Engineer: The target is a DUF4258 domain-containing protein from Actinomycetes.

Target sequence: MISDVIEWDENNLDHACRRLTAVEIEQVISNAASYRRHRRYPDRVLFTDSAHGGKRATVVARYDAGRRRIRPITAWEEP

Starting minibinder sequence: MIKEKMVEVARQNPGKTFIETVNLFVEEFPQYSVPEAMEALFRLATSPDGKVEAKLEPNDGFKVLRFYAKQ

The predicted pose of the binder on its target:
Amino acid sequence: MISDVIEWDENNLDHACRRLTAVEIEQVISNAASYRRHRRYPDRVLFTDSAHGGKRATVVARYDAGRRRIRPITAWEEP
Amino acid sequence: MIKEKMVEVARQNPGKTFIETVNLFVEEFPQYSVPEAMEALFRLATSPDGKVEAKLEPNDGFKVLRFYAKQ
């Protein structure tokens, strides 16, 4: 379970939350046991796990492990 | 019952993040799983009549979602 700080501001809130709410995004990240690194962008990771009610979702975020900060970029529900 | 306990955890620990609130809850009530606690907090914070409010608050140049029991 990921416990690093999740950052929000006006630069990411609207874009990241177009499909999921901020609370849903936080739930997915908090529930995830692990993450995948983005193949092209080394500072980006993908969390895929359960949101409320058992639905699955993916969150793409910028992860700064040294500062222990996670910055959501975008998210979507998995079919 | 789980929801009432979660509201009290949020009341006694205001301004914590989602995962901090969940961790405090399961430490106090270890009979509940983390997924159960997360669902309870989620529903309390997203339902119109829910007793917990999620607020985006400043933190060191960015904002963090913090949770408060409603009065």

Analyst: The structures and binding effects discussed here are all computed predictions, not measurements.

Engineer: The first mutant is E39D+R43E. Binder E39 touches target H52 and hydrogen-bonds to the backbone of target G53, while binder R43 has no stable contact. What happens?

Analyst: Predicted affinity is higher, and this mutant becomes the baseline. D39 keeps those contacts and adds a hydrogen bond to target Q27, while E43 packs against and hydrogen-bonds to target H52. Both acids plausibly suit this polar patch, though their contributions can't be separated here.

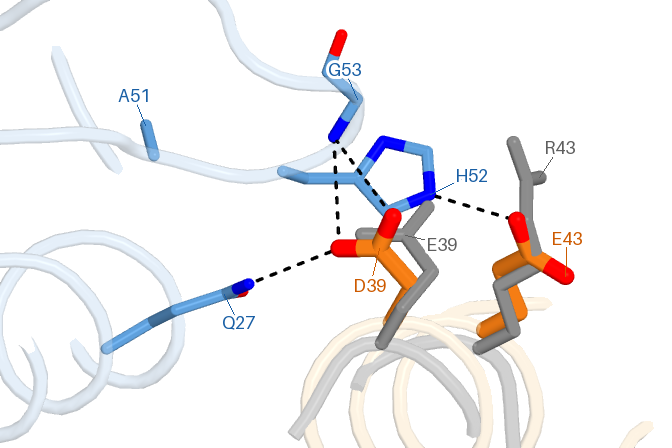
E39D+R43E, with old side chains in gray, new ones in orange, and target Q27, A51, H52 and G53 in blue. Throughout, dashed lines are the polar contacts of just the one model drawn; the text goes by what most predictions agree on, which may be fewer bonds.

Engineer: What about F42L+A54G? F42 lies against target V23, E24 and H52, and A54 just grazes V23.

Analyst: The pair has lower predicted affinity. L42 keeps those partners and adds target Q27, but G54 has no lasting contact. Target H52 also loses its packing with binder D39 and its hydrogen bond with binder E43. That loosening may be the cost, and either substitution could cause it.

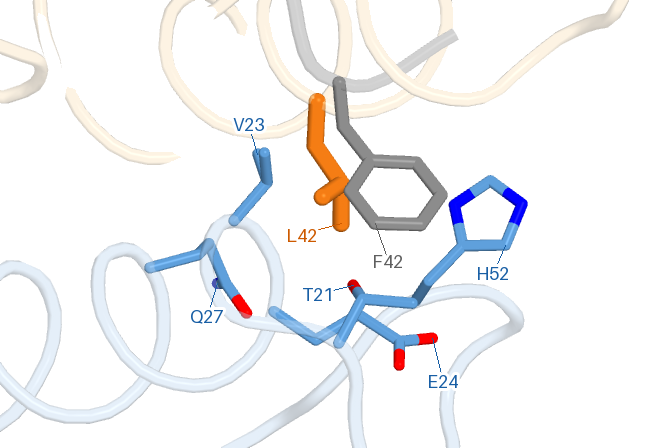
F42L beside target V23, E24, Q27 and H52.

Engineer: In F18L+L65V, the original F18 touches target V23, E26 and Q27, and L65 touches target A22, V23 and E26. How does it fare?

Analyst: Predicted affinity is far lower, and the binder can't be placed reliably. Both substitutions shrink side chains around target V23, so lost hydrophobic packing is a reasonable guess.

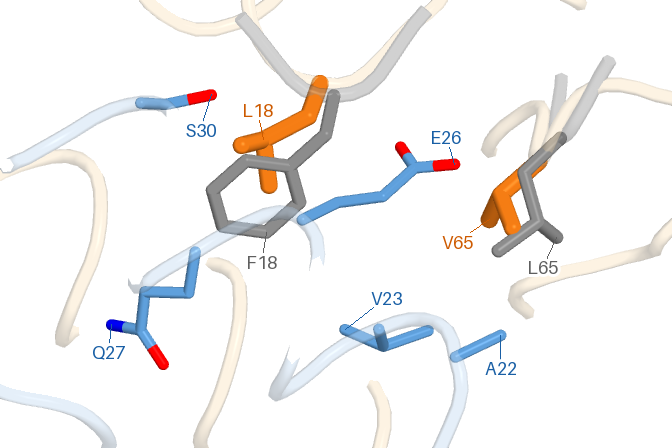
F18L+L65V near target A22, V23, E26 and Q27.

Engineer: And D39T? The aspartate touches target H52 and hydrogen-bonds to target Q27 and the G53 backbone.

Analyst: It gives much lower predicted affinity, with no trustworthy model of the complex. Threonine's branched, neutral side chain probably can't reproduce the carboxylate's hydrogen bonds.

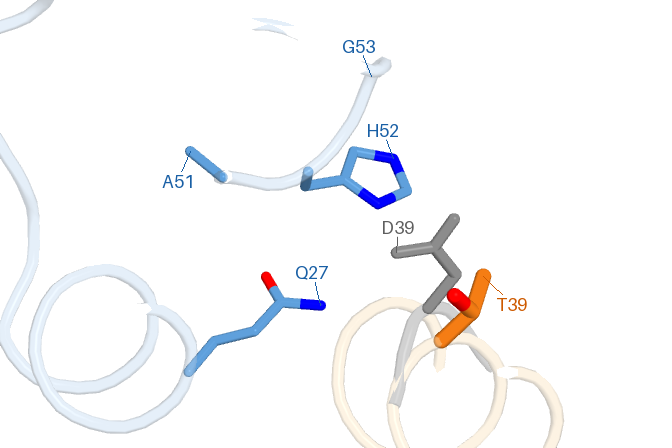
D39T with target Q27, H52 and G53.

Engineer: F42Y+F62R changes the ring against target V23, E24 and H52, and the ring against target E7. What is the result?

Analyst: Predicted affinity is lower. Y42 keeps the same partners. R62 forms salt bridges with target E7 and D9, but also sits near the positive target R71. Repulsion may offset the bridges, although the tyrosine hydroxyl could also contribute.

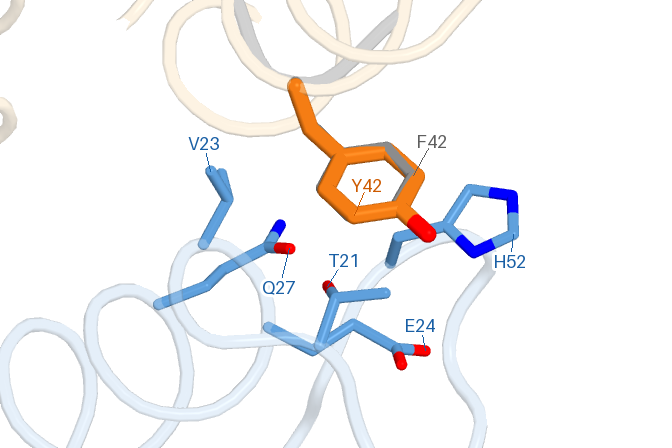
F42Y alongside target V23, E24 and H52.

Engineer: Binder I19, in helix 2, contacts target M1, S3 and S30. What does I19F do?

Analyst: It lowers predicted affinity sharply. No dependable pose emerges, so I can only infer that the ring is too bulky for the space isoleucine fills.

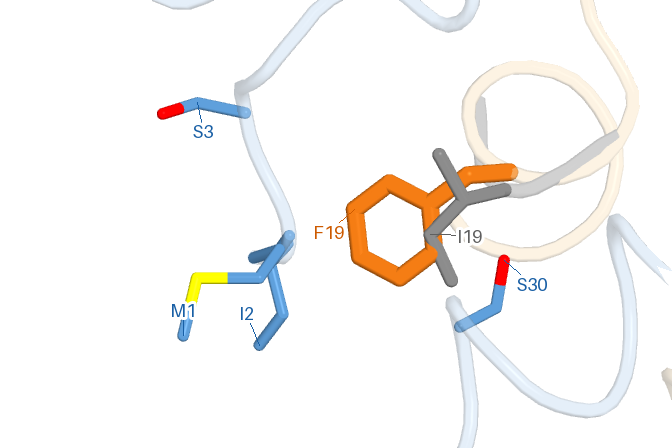
I19F among target M1, I2, S3 and S30.

Engineer: What about D39A, back at the helix 3 position that meets target Q27, H52 and G53?

Analyst: Predicted affinity is far lower, and the binding arrangement is uncertain. Alanine's side chain can't hydrogen-bond. Together with threonine, it suggests that the carboxylate anchors this helix.

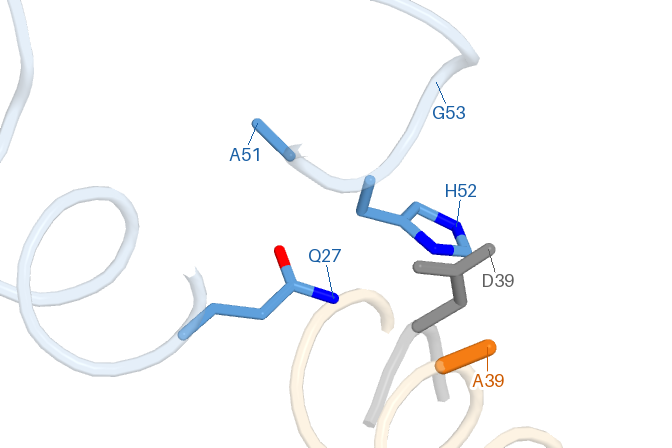
D39A facing target Q27, H52 and G53.

Engineer: F62, on binder strand 2, rests against target E7. How does F62H compare?

Analyst: Its predicted affinity is lower than the baseline's. H62 still touches target E7 and gains a hydrogen bond to target D9. That bond, competing with water, may not repay the loss of a larger, less polar ring.

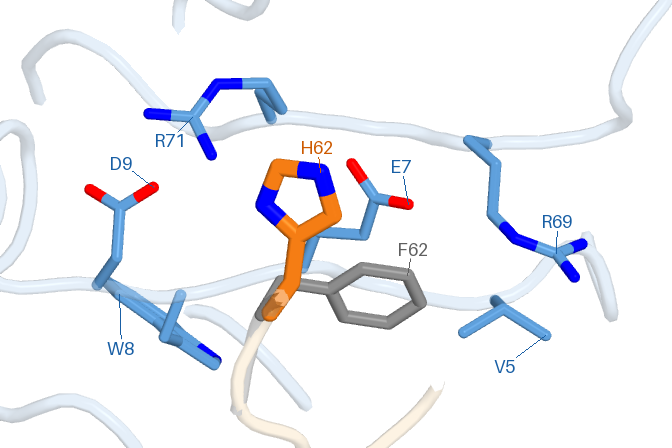
F62H near target E7, W8, D9 and R71.

Engineer: E43Q neutralizes the side chain that packs against and hydrogen-bonds to target H52. Does that matter?

Analyst: Yes, predicted affinity is lower. Q43 makes no persistent contact with the target. Since glutamine has about the same reach, the negative charge is probably what holds this side chain by the histidine.

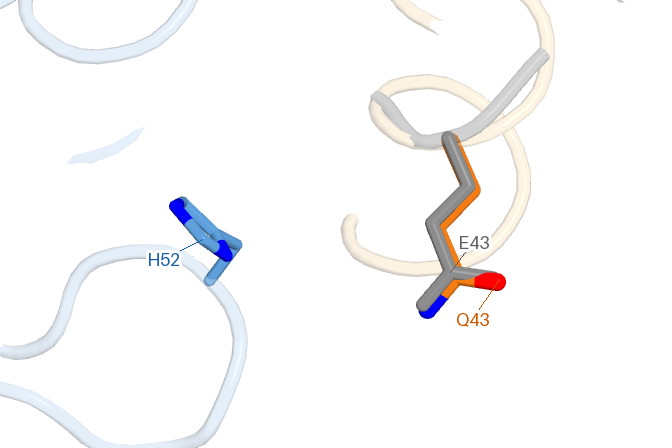
E43Q beside target H52.

Engineer: And F62W, again replacing the phenylalanine against target E7?

Analyst: Predicted affinity is higher, so W62 joins D39 and E43 in the baseline. The tryptophan spreads across target E7, W8, D9 and R71. Its broad, uncharged ring likely lets it pack along acidic and basic side chains alike without repulsion.

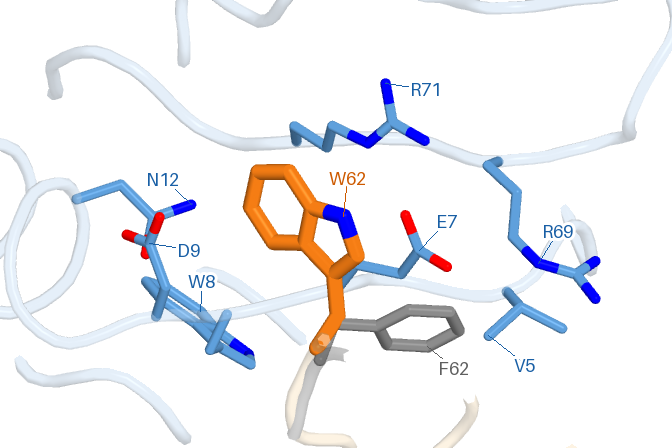
F62W with target E7, W8, D9 and R71.

Engineer: From that baseline, what does W62S do at the patch formed by target E7, W8, D9 and R71?

Analyst: It lowers predicted affinity. S62 touches and hydrogen-bonds to target E7 but leaves the rest of the patch. Coverage seems to be worth more here than a polar bond.

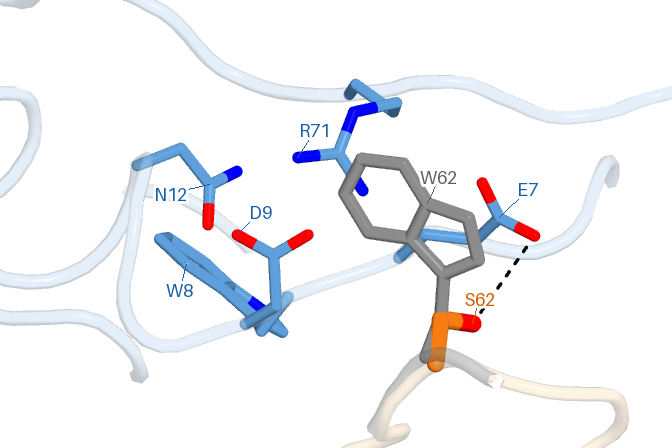
W62S near target E7, W8, D9 and R71.

Engineer: How about E43N, replacing the glutamate that hydrogen-bonds to target H52?

Analyst: Predicted affinity comes out lower. N43 only brushes target H52, probably because asparagine lacks both the charge and the reach.

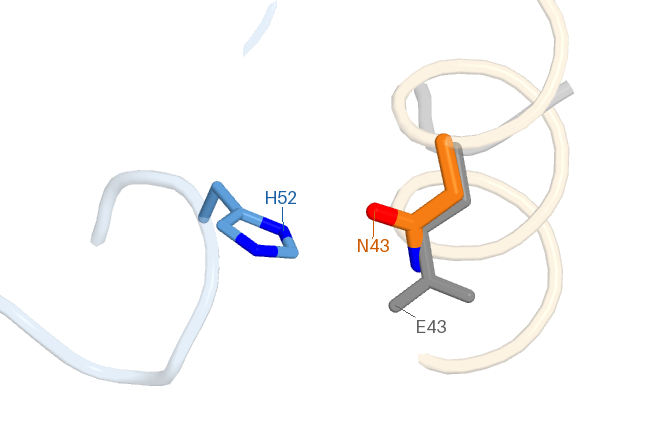
E43N next to target H52.

Engineer: Binder K63 lies against target W8, and their backbones share a hydrogen bond. What happens with K63Y?

Analyst: Predicted affinity is about the same, so the baseline keeps K63. Y63 preserves those contacts and adds packing and a hydrogen bond with target E10. Elsewhere, binder I19 and V34 lose target M1, and binder F18 loses target S30, which may cancel the gain.

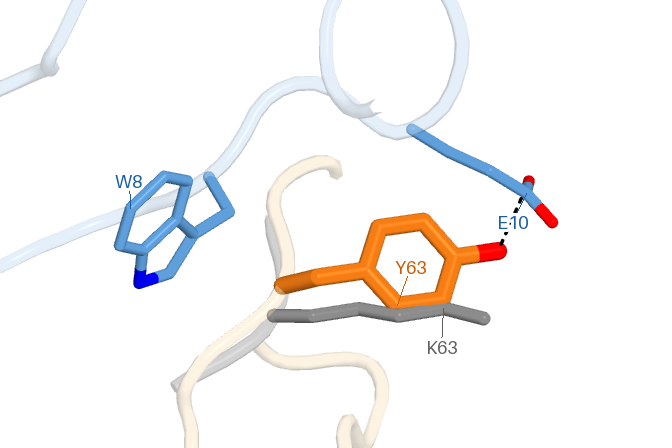
K63Y with target W8 and E10.

Engineer: M38, in binder helix 3, touches target M1, Q27, S30 and N31. What about M38R?

Analyst: Predicted affinity is much lower. R38 keeps target S30 and N31, even hydrogen-bonding to the latter, but loses M1 and Q27. Binder I19 loses target M1 too. A charged group is likely costly where methionine supplies flexible, nonpolar packing.

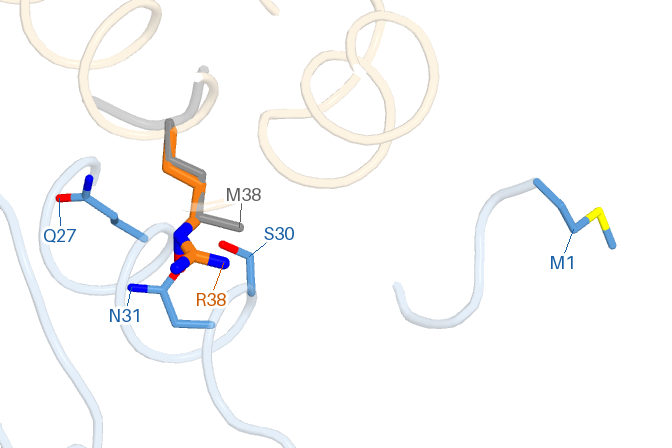
M38R among target M1, Q27, S30 and N31.

Engineer: E43Q comes up again, now with W62 present and E43 still hydrogen-bonded to target H52. How does it go?

Analyst: Once more, predicted affinity is lower. Q43 finds no stable partner, which supports a preference for the acid in both backgrounds.

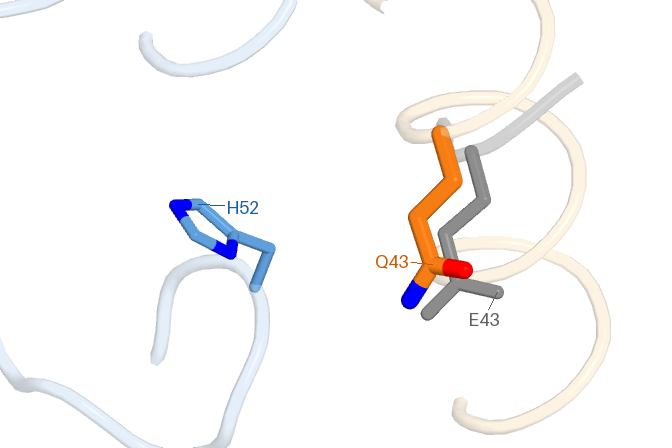
E43Q and target H52.

Engineer: What does K63Q do where lysine packs and pairs backbones with target W8?

Analyst: It leaves predicted affinity essentially unchanged, and the baseline stands. Q63 retains both interactions. The backbone bond needs no particular side chain, which probably explains why lysine, tyrosine and glutamine all serve.

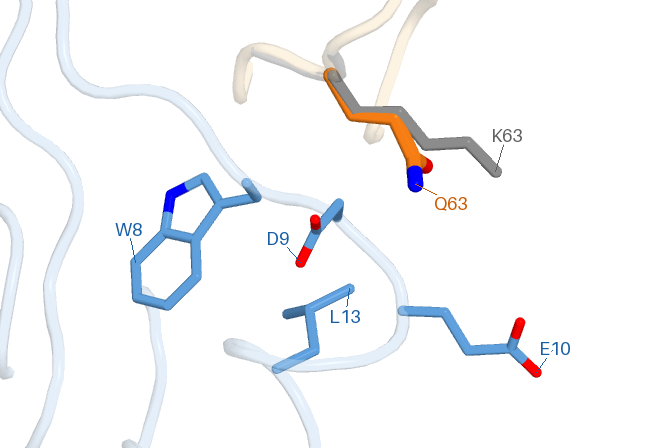
K63Q beside target W8, D9, E10 and L13.

Engineer: In the baseline, binder F18 contacts target V23, E26, Q27 and S30. What about F18D?

Analyst: Predicted affinity is far lower, and the binder shifts on the target. D18 loses the ring's packing and puts a negative charge near target E26, while binder I19 loses target M1 and S30. Lost packing and repulsion probably act together, and new contacts from binder F42 and E43 don't make up for them.

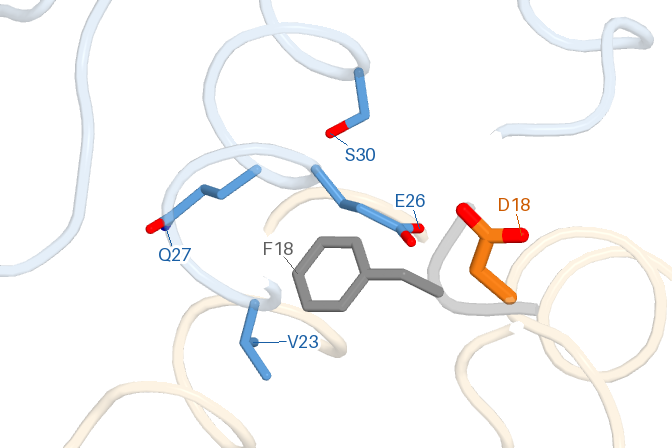
F18D near target V23, E26, Q27 and S30.

Engineer: L56H+L65P changes binder strands 1 and 2. L56 touches target W8 and L13, and L65 touches target A22, V23 and E26. What follows?

Analyst: Much lower predicted affinity, without a credible bound pose. Histidine brings polarity to a hydrophobic contact, and proline can disrupt a strand. Either or both might be responsible.

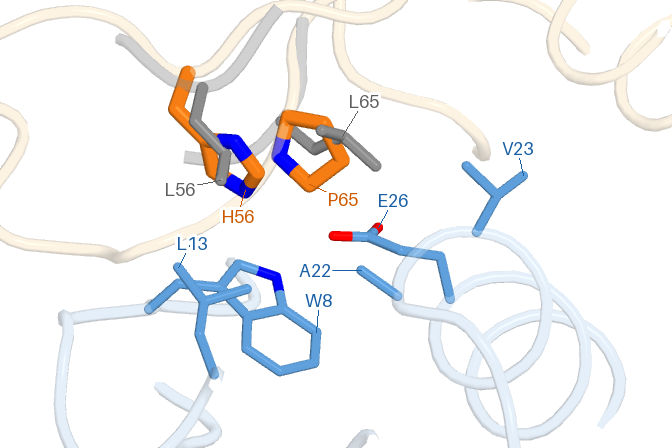
L56H+L65P laid onto the earlier design's pose, with target W8, L13, A22, V23 and E26.

Engineer: And F42A, replacing the ring that lies against target V23, E24 and H52?

Analyst: Predicted affinity is higher, and A42 enters the baseline. It touches only target H52, while binder A45 now meets target V23. Binder I19 loses target S30, binder V34 loses target M1, and binder E43 loses its hydrogen bond to target H52 but still packs there. The contacts don't readily explain the gain. Alanine may stabilize helix 3 or let it settle closer.

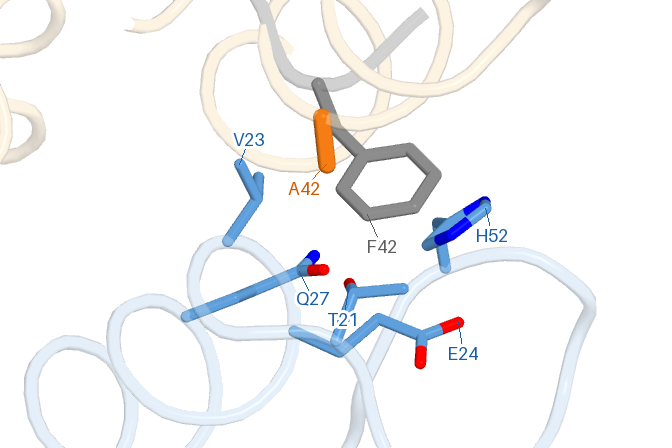
F42A with target V23, E24, Q27 and H52.

Engineer: Which design is best overall?

Analyst: The one carrying E39D+F42A+R43E+F62W, whose predicted affinity is far higher than the starting design's and whose interface is modelled with confidence.

Final sequence: MIKEKMVEVARQNPGKTFIETVNLFVEEFPQYSVPEAMDALAELATSPDGKVEAKLEPNDGWKVLRFYAKQ

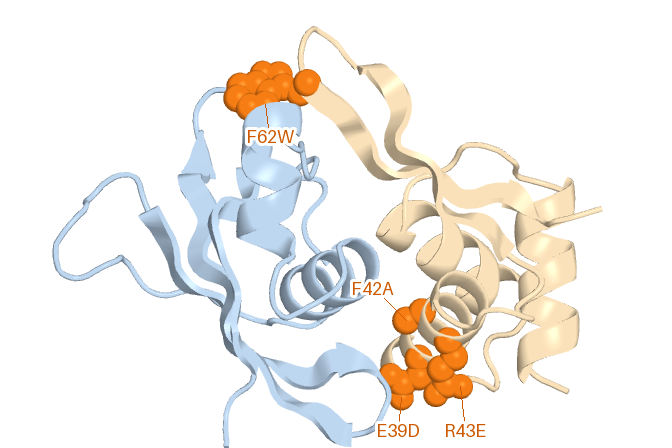
The whole final complex, with the target pale blue, the binder pale orange, and side chains that differ from the start as orange spheres.

Engineer: So what does this target want from a binder?

Analyst: The predictions favor nonpolar packing with well-placed acids beside it. Binder F18 and L65 cover the area around target V23, binder I19 meets target M1, binder M38 lies along target Q27, S30 and N31, and binder L56 covers target W8 and L13. The case for the leucines is less direct, since they change only in paired substitutions.

Near target Q27 and H52, the preferred binder residues are aspartate at 39 and glutamate at 43, with a small alanine at 42. On strand 2, position 62 does best with a broad aromatic ring over target E7, D9 and R71, while 63 tolerates varied side chains that keep its backbone bond to target W8.

The predictions disfavor an acid at binder position 18, a bulky ring at 19, arginine at 38, neutral replacements at 39 or 43, and smaller polar residues at 62. An added hydrogen bond does not by itself raise predicted affinity, especially when it costs packing.